The target was thioredoxin from Paenibacillus pinisoli.

Target sequence: MGKHESLTGKEPDELPLQELAEKDLLQLNGADIARAAILFTTPMCGTCKVAERMLEIAEAAGIDYPLYKTNINFTPRLREEWRIGSVPCLIVLRNGELVRQEYAMRSVDHLYRLLKD

Starting minibinder sequence: MSLLEKLKEIVEKYEETGDEEELIELFMEFMLEQIEAAEEEEEEGLDFKGHFGEKDGKTVFKIIDADGEEIAEFSEEIVMLITKKYLEKYENQ

Predicted complex (target, then binder):
Amino acid sequence: MGKHESLTGKEPDELPLQELAEKDLLQLNGADIARAAILFTTPMCGTCKVAERMLEIAEAAGIDYPLYKTNINFTPRLREEWRIGSVPCLIVLRNGELVRQEYAMRSVDHLYRLLKD
Amino acid sequence: MSLLEKLKEIVEKYEETGDEEELIELFMEFMLEQIEAAEEEEEEGLDFKGHFGEKDGKTVFKIIDADGEEIAEFSEEIVMLITKKYLEKYENQ
């Protein structure tokens, strides 16, 4: 289906981040081979929308890291487990482990470099 | 009027009236404007973030501007209600 009809200003090949519920994220957290970056967001957060947009652009530019988003208001277990104190927050998982917890999403280039490893 | 100024007006009105239904409606319209501004890469007025705190033993959600000043503080219940209504209306999730 046409995923490019939604919002003003998007390039045709930029897609929204896949949203996952806490139960799905818990399965990623437990997988030995999991590689994922998850943006914790809430609609009441302007910088969250900016961060989400930056990640969408980075994905279209060729990041080969699985990218997801989740609403922190419905992830109380992970918020506590990972001690997420503010949003936006980018959680990076590798080999079933948290390897980065990033609050400063300064630019698309910054995110690209952060996720190339 | 910038998005930050609109946000402050929504918060001030809620502080004066306590009208939760009005807050939800105004904030949902505001969130659509945020999406459009972010897609157009208009960062002015989007420089506010969320921070969790505690008040009277309950979790609260604070909205913080670029200077670290608290613009708003909502109960977690209100944040969850706004988020749920937003998803039901605009995201079909």

Every structure and binding outcome described here was predicted by computation, and none was measured.

## Round 1: K84R

Given K84R, the variant was expected to equal its parent, the starting design, in binding the target. Lysine at this site in the binder's third helix only grazed target F74, and arginine, also long and positive, did the same. A salt bridge appeared between binder E41 and target R53 without improving the outcome, and the change was not kept.

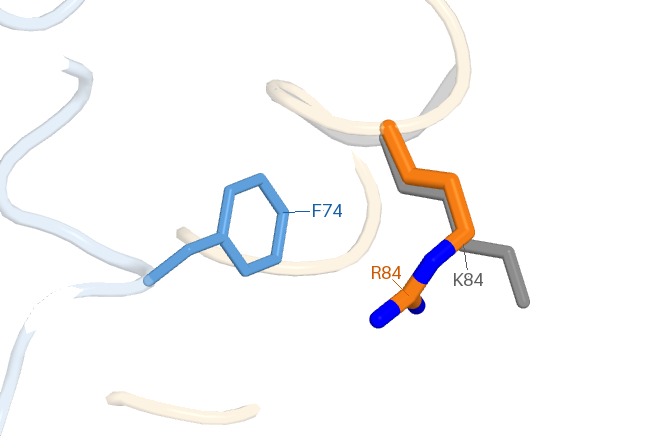
K84R beside target F74, with the old side chain gray, the new one orange and target residues blue, as in all close-ups. These views use one predicted model apiece and draw its polar contacts as dashes; some don't hold up in repeat predictions, and the text doesn't count them.

## Round 2: M80Q

Carrying M80Q, the binder was predicted to bind like the parent. Methionine, in the third helix, lay against target F74. Glutamine kept that contact and hydrogen-bonded to the backbone of target N73, which binder V79 now also touched. The new bond may only have repaid the cost of taking a polar group out of water. M80 stayed.

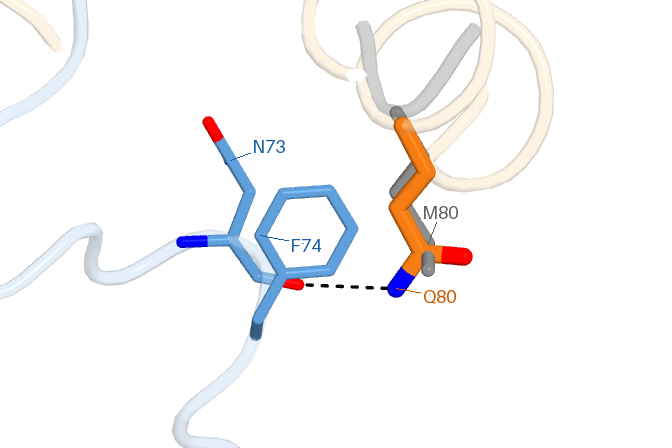
M80Q with target N73 and F74.

## Round 3: S2T

Judged against the parent, S2T conferred no change in predicted binding. Neither small hydroxyl side chain made lasting contact with the target from this loop at the binder's N-terminus. The parent was retained.

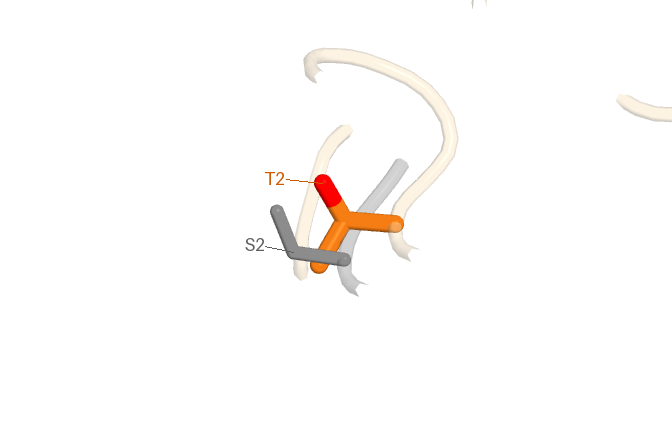
S2T, with no target residue near enough to draw.

## Round 4: Q34I

In the Q34I variant, predicted recognition of the target was better. Glutamine, in the second helix, had hydrogen-bonded to the backbone of target P43 and G46. Isoleucine gave up that bonding and lightly brushed target P43, M44, C45, G46 and K49. Binder M31 gained contact with target M44, while binder T83 lost contact with target P43.

A nonpolar side chain probably suited this largely hydrophobic patch better than an amide, although its own contacts were light. The variant became the parent.

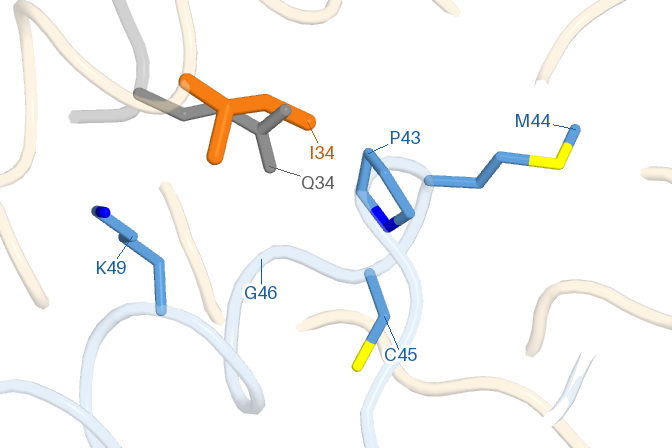
Q34I with target P43, M44, C45, G46 and K49.

## Round 5: E41A/E43Y/L46E/K84Y

Once E41A/E43Y/L46E/K84Y was made, the predicted interaction was severely undermined, and no reliable complex emerged. In the parent's loop after the second helix, E41 had no lasting target contact, E43 touched target V50, and L46 lay against target G46 and V50 while its backbone bonded to target T47. Binder K84 rested on target F74.

Putting a charge in leucine's nonpolar setting was a plausible cause, but the four changes were not separated. The set was discarded.

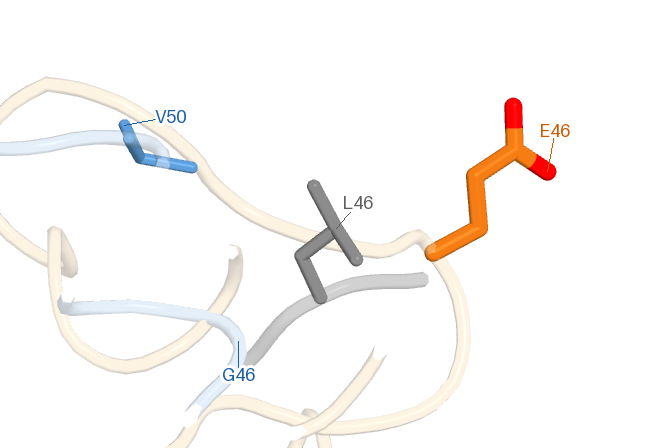
L46E near target G46 and V50, with the variant laid onto the parent's pose.

## Round 6: E43Y

Given E43Y alone, the variant was expected to surpass the parent in binding the target. Glutamate at this loop position had touched target V50, whereas tyrosine lay against both V50 and R53. An aromatic ring can cover a valine and offer its face to an arginine, which may explain the gain. The result also suggested that E43Y alone was not responsible for round 5. The parent now carried Q34I/E43Y.

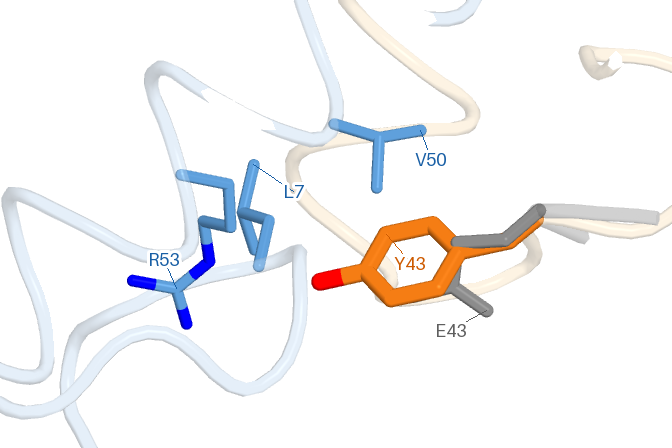
E43Y with target L7, V50 and R53.

## Round 7: A38F

Carrying A38F, the binder was predicted to bind about as well as the parent. Alanine, in the second helix, touched target K49, and phenylalanine reached R53 as well. Binder I34 gained contact with target M44, but I34 and I35 both lost target K49. The salt bridge from binder E41 to target R53, present in this parent, also disappeared. The ring seemed to trade old contacts for new ones, and it was not adopted in this round.

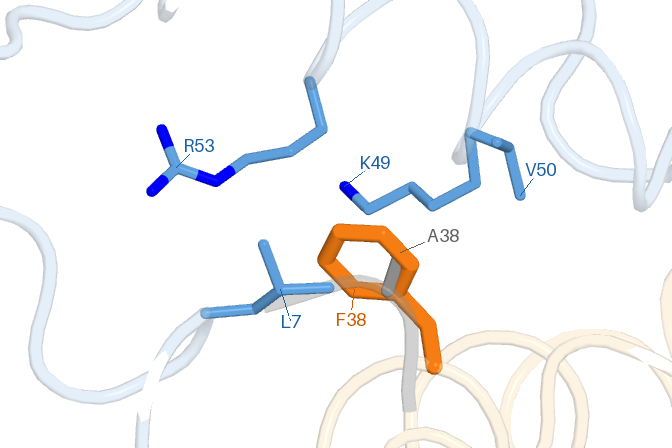
A38F with target L7, K49, V50 and R53.

## Round 8: T83N

Judged against the parent, T83N conferred greatly diminished predicted binding. Threonine, in the third helix, had hydrogen-bonded to target N73 and rested against target F74. The variant could not be placed on the target with confidence, so no new contacts could be read. Asparagine can also form hydrogen bonds, and the old contacts did not explain so large a loss. The parent stood.

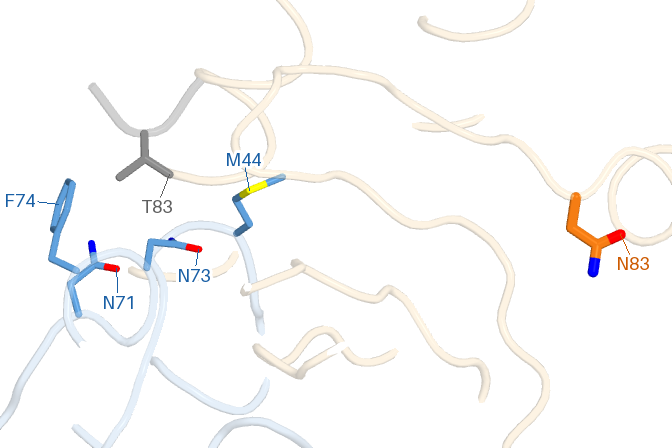
T83N near target M44, N71, N73 and F74, with the variant laid onto the parent's pose.

## Round 9: I82W

In the I82W variant, predicted recognition of the target was poorer. Isoleucine, in the third helix, only skimmed target M44, while tryptophan met it fully. Binder F30 also reached M44, and binder T83 regained target P43. However, binder F74 and V79 lost M44, and binder F61 lost target V87. The bulky indole probably disturbed the group of side chains already fitted around the methionine. I82 was retained.

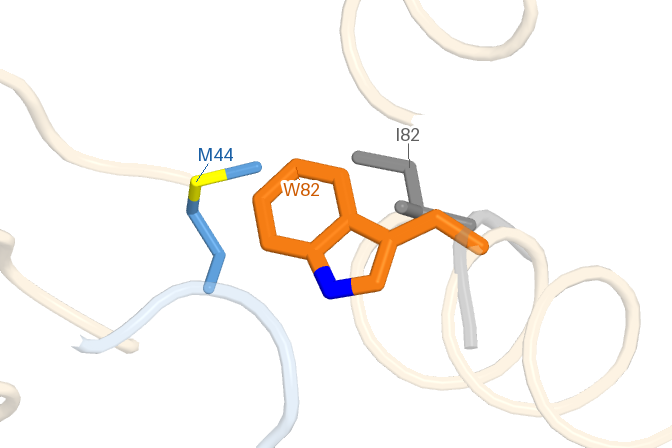
I82W with target M44.

## Round 10: E39H/Y43S/G50W/F52W

Once E39H/Y43S/G50W/F52W was made, the modelled interaction was badly weakened, with no dependable binding arrangement. In the parent, E39 in the second helix touched target T8, and Y43 covered target V50 and R53. In the first strand, G50 and F52 formed backbone hydrogen bonds with target V87 and G85, respectively, and the F52 ring lay against target I72 and R79.

Tryptophans could have crowded this close strand pairing, and serine removed the ring gained in round 6. No single change could be blamed, and none was kept.

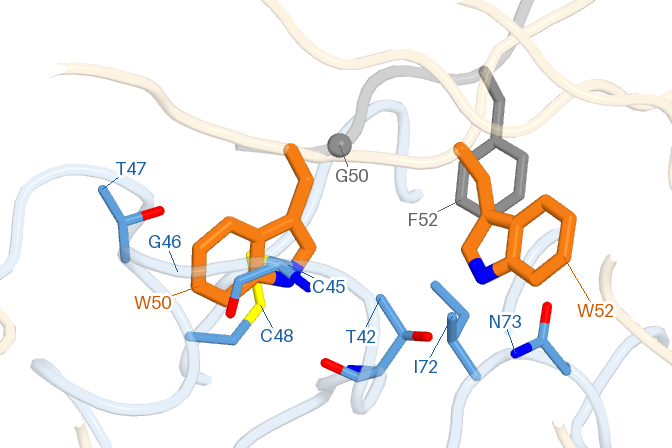
G50W/F52W near target T42, C45, G46, T47, C48, I72 and N73, with the variant laid onto the parent's pose.

## Round 11: F74M

Given F74M, the variant was expected to match the parent in binding. The binder's F74, in its third strand, sat against target M44, which the replacement methionine only grazed. Binder I34 and I82 gained contact with M44, while binder M80 lost target N73. Neighboring hydrophobic residues apparently made up for the missing ring. The parent was unchanged.

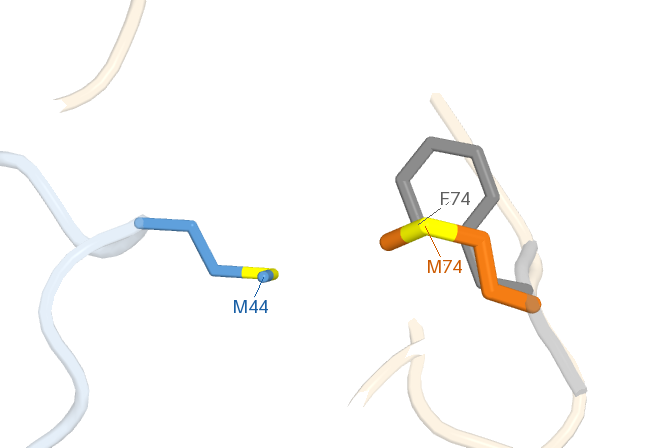
Binder F74M with target M44.

## Round 12: E36D

Carrying E36D, the binder was predicted to bind much as the parent did. The change shortened an acidic side chain in the second helix, and neither version engaged the target consistently. Binder I82 gained contact with target M44 to no evident benefit. E36 stayed.

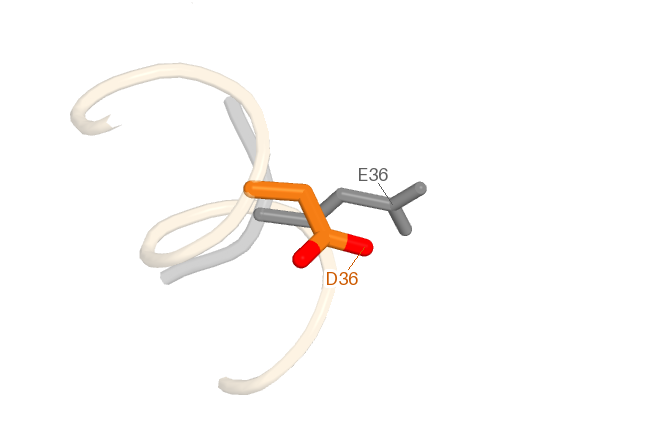
E36D, with no target residue within drawing range.

## Round 13: A38F/K49H/F74M/T83N

Judged against the parent, A38F/K49H/F74M/T83N conferred improved predicted binding. Binder F38 spread across target K49, V50 and R53, where alanine had reached only K49. Binder H49, in the first strand, brushed target C45, T47, V87 and P88 as lysine had, and also S86. Binder M74 lacked the phenylalanine's contact with target M44. Binder N83 kept threonine's hydrogen bond to target N73 and contact with target F74, while fitting against N73 and bonding to N71 as well.

Elsewhere, binder I34 and I82 gained target M44, and binder V79 gained target N73. As in round 7, I34 and I35 lost target K49, and the E41 salt bridge to target R53 disappeared.

Separately, A38F and F74M had been neutral, T83N had been very damaging, and K49H was untested. The gain therefore belonged to the combination, which perhaps let the asparagine settle among its polar partners. All four changes passed into the new parent.

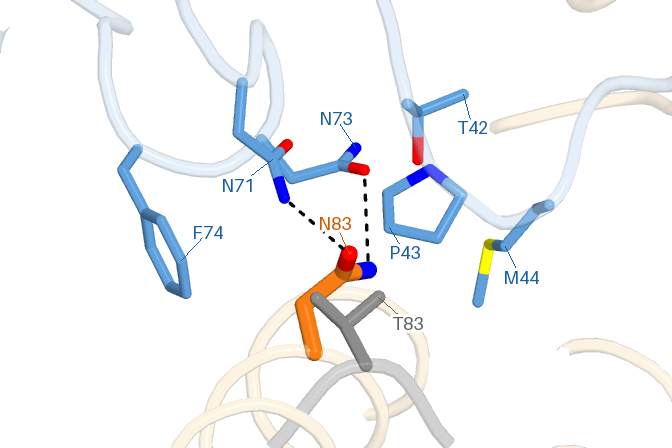
T83N with target T42, P43, M44, N71, N73 and F74.

## Round 14: F61Y/N83L/K84R/Y86L

In the F61Y/N83L/K84R/Y86L variant, predicted recognition was far poorer, and the binder sat differently on the target. F61, in the second strand, had touched target M44 and V87. In the third helix, N83 had bonded to target N71 and N73, K84 had leaned on target F74, and Y86 on target P43. Afterward, Y61, L83 and R84 had no lasting target contact, and L86 merely grazed target T8 and G9.

Leucine cannot supply asparagine's side-chain hydrogen bonds, which made N83L a suspect, though it was not isolated. The set was dropped.

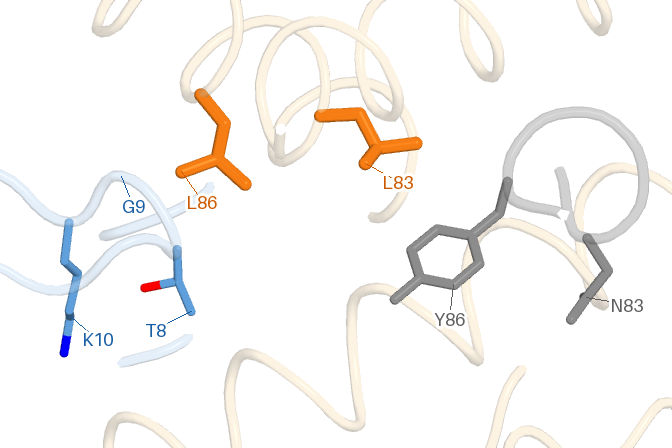
N83L/Y86L near target T8, G9 and K10, with the parent laid onto the new pose.

## Round 15: F52S

Once F52S was made, the predicted interaction was sharply undermined, and no credible complex was found. Phenylalanine had covered target I72 and R79 while its backbone bonded to target G85. Serine could in principle keep that bond but could not cover the same surface, so the ring probably helped anchor the first strand. F52 was retained.

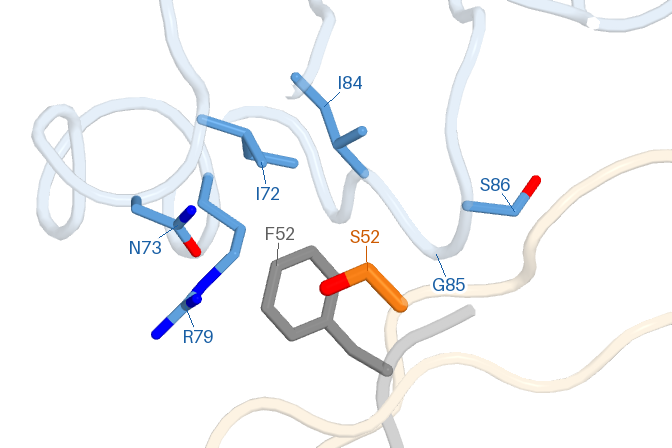
F52S with target I72, N73, R79, I84, G85 and S86.

## Round 16: N83V

Given N83V, the variant was expected to fall far short of the parent in binding. Asparagine's hydrogen bonds to target N71 and N73 and its contact with target F74 were lost, and the binder adopted another pose with valine away from the target. Valine resembles the original threonine in shape but has no hydroxyl, suggesting that this site needed a polar group. Round 8 indicated that polarity alone was not enough. N83 stayed.

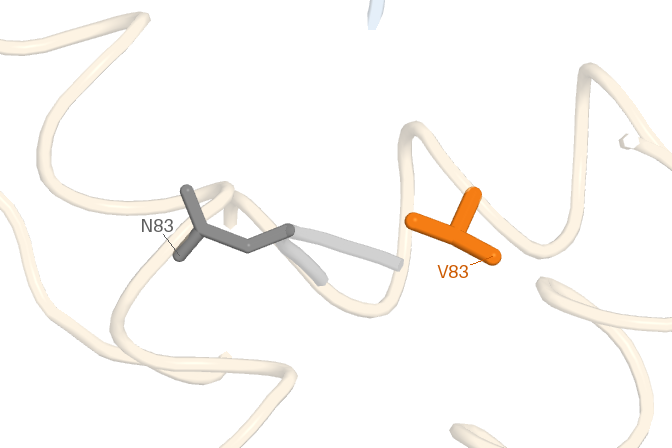
N83V, with the parent laid onto the new pose and no target residue near enough to draw.

## Round 17: E22V

Carrying E22V, the binder was predicted to bind on a par with the parent. This second-helix position made no lasting target contact with either side chain. Binder F38 gained target L7 and binder M74 gained target M44, while binder F61 lost target V87 and binder I82 lost M44. These shifts appeared to balance, and the change was not carried forward.

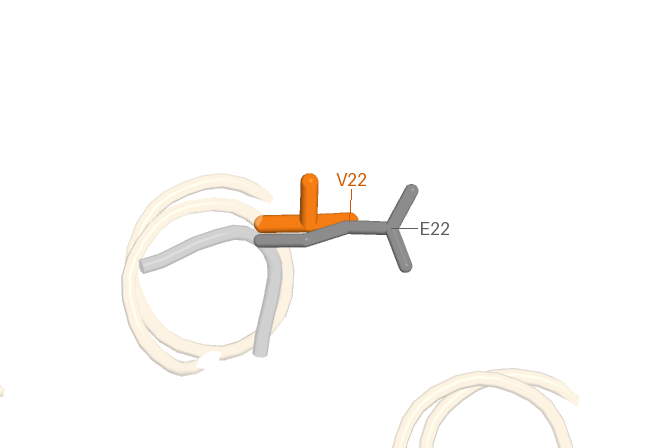
E22V, with no target residue close enough to show.

## Round 18: M80Q

Judged against the current parent, M80Q conferred no appreciable change in predicted binding. Glutamine hydrogen-bonded to the backbone of target N73, as in round 2, but this time gave up methionine's contact with target F74. Polar and nonpolar contacts seemed to serve about equally here. M80 was kept.

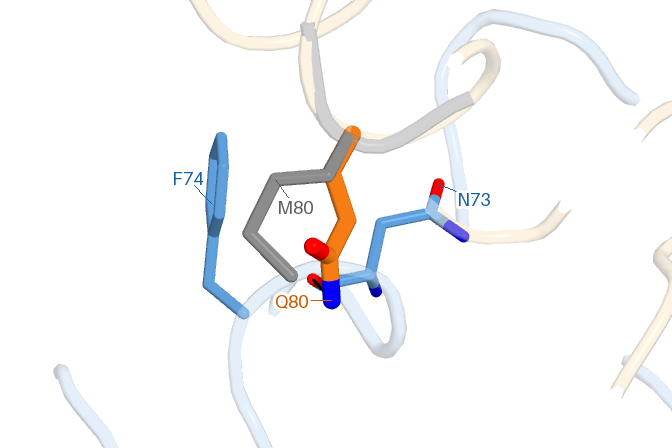
M80Q with target N73 and F74.

## Round 19: E41G

In the E41G variant, predicted recognition of the target was intact. Glutamate in this loop had rested on target T8, which glycine scarcely reached, and binder K84 lost contact with target F74. Neither contact appeared to contribute much. The parent remained in place.

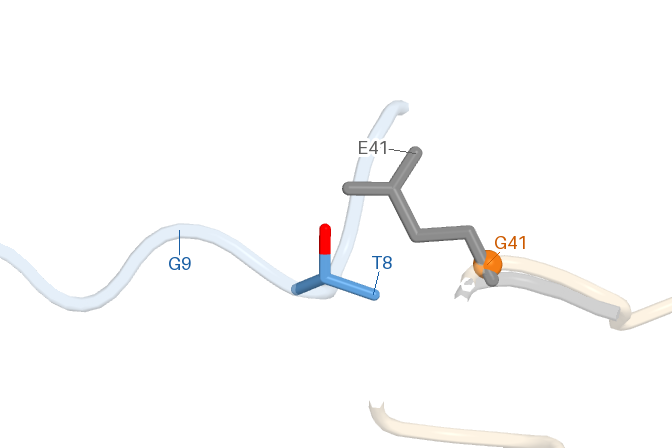
E41G with target T8 and G9.

## The final design and the target's preferences

The best design came from round 13 and carried Q34I/A38F/E43Y/K49H/F74M/T83N. It was predicted to bind far better than the starting design, with a confidently modelled interface.

Final sequence: MSLLEKLKEIVEKYEETGDEEELIELFMEFMLEIIEAFEEEEYEGLDFHGHFGEKDGKTVFKIIDADGEEIAEMSEEIVMLINKKYLEKYENQ

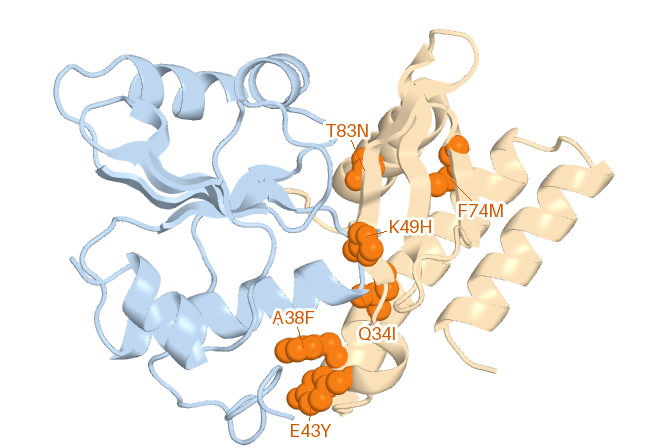
The whole final complex, with the target pale blue, the binder pale orange and the side chains that differ from the start as orange spheres.

The predictions favored a hydrophobic cradle for target P43 and M44, formed by binder F27, M31, I34, F61, V79, I82 and Y86. Isoleucine was preferred to glutamine at binder position 34, while tryptophan at 82 appeared too bulky.

They also favored preserving the backbone hydrogen bonds from binder L46, F48, G50 and F52 to target G46, T47, V87 and G85, with a large hydrophobic side chain such as phenylalanine at 52 covering target I72 and R79. Nearby, binder E76 formed a salt bridge with R79, though it was never varied.

Binder position 83 called for a hydrogen-bonding side chain facing target N71 and N73: threonine in the earlier designs, or asparagine together with its companion changes. Tyrosine was favored at binder position 43. It first lay against target V50 and R53, but in the final design it touched target L7, with binder F38 covering target K49, V50 and R53. Binder positions 2, 22, 36, 41, 80 and 84 tolerated the single changes tried.

The predictions argued against removing the ring at binder position 52, making 83 nonpolar or adding much bulk at 82. Less certainly, because these changes came only in groups, they also disfavored a charge at binder position 46 and tryptophans in the paired strand.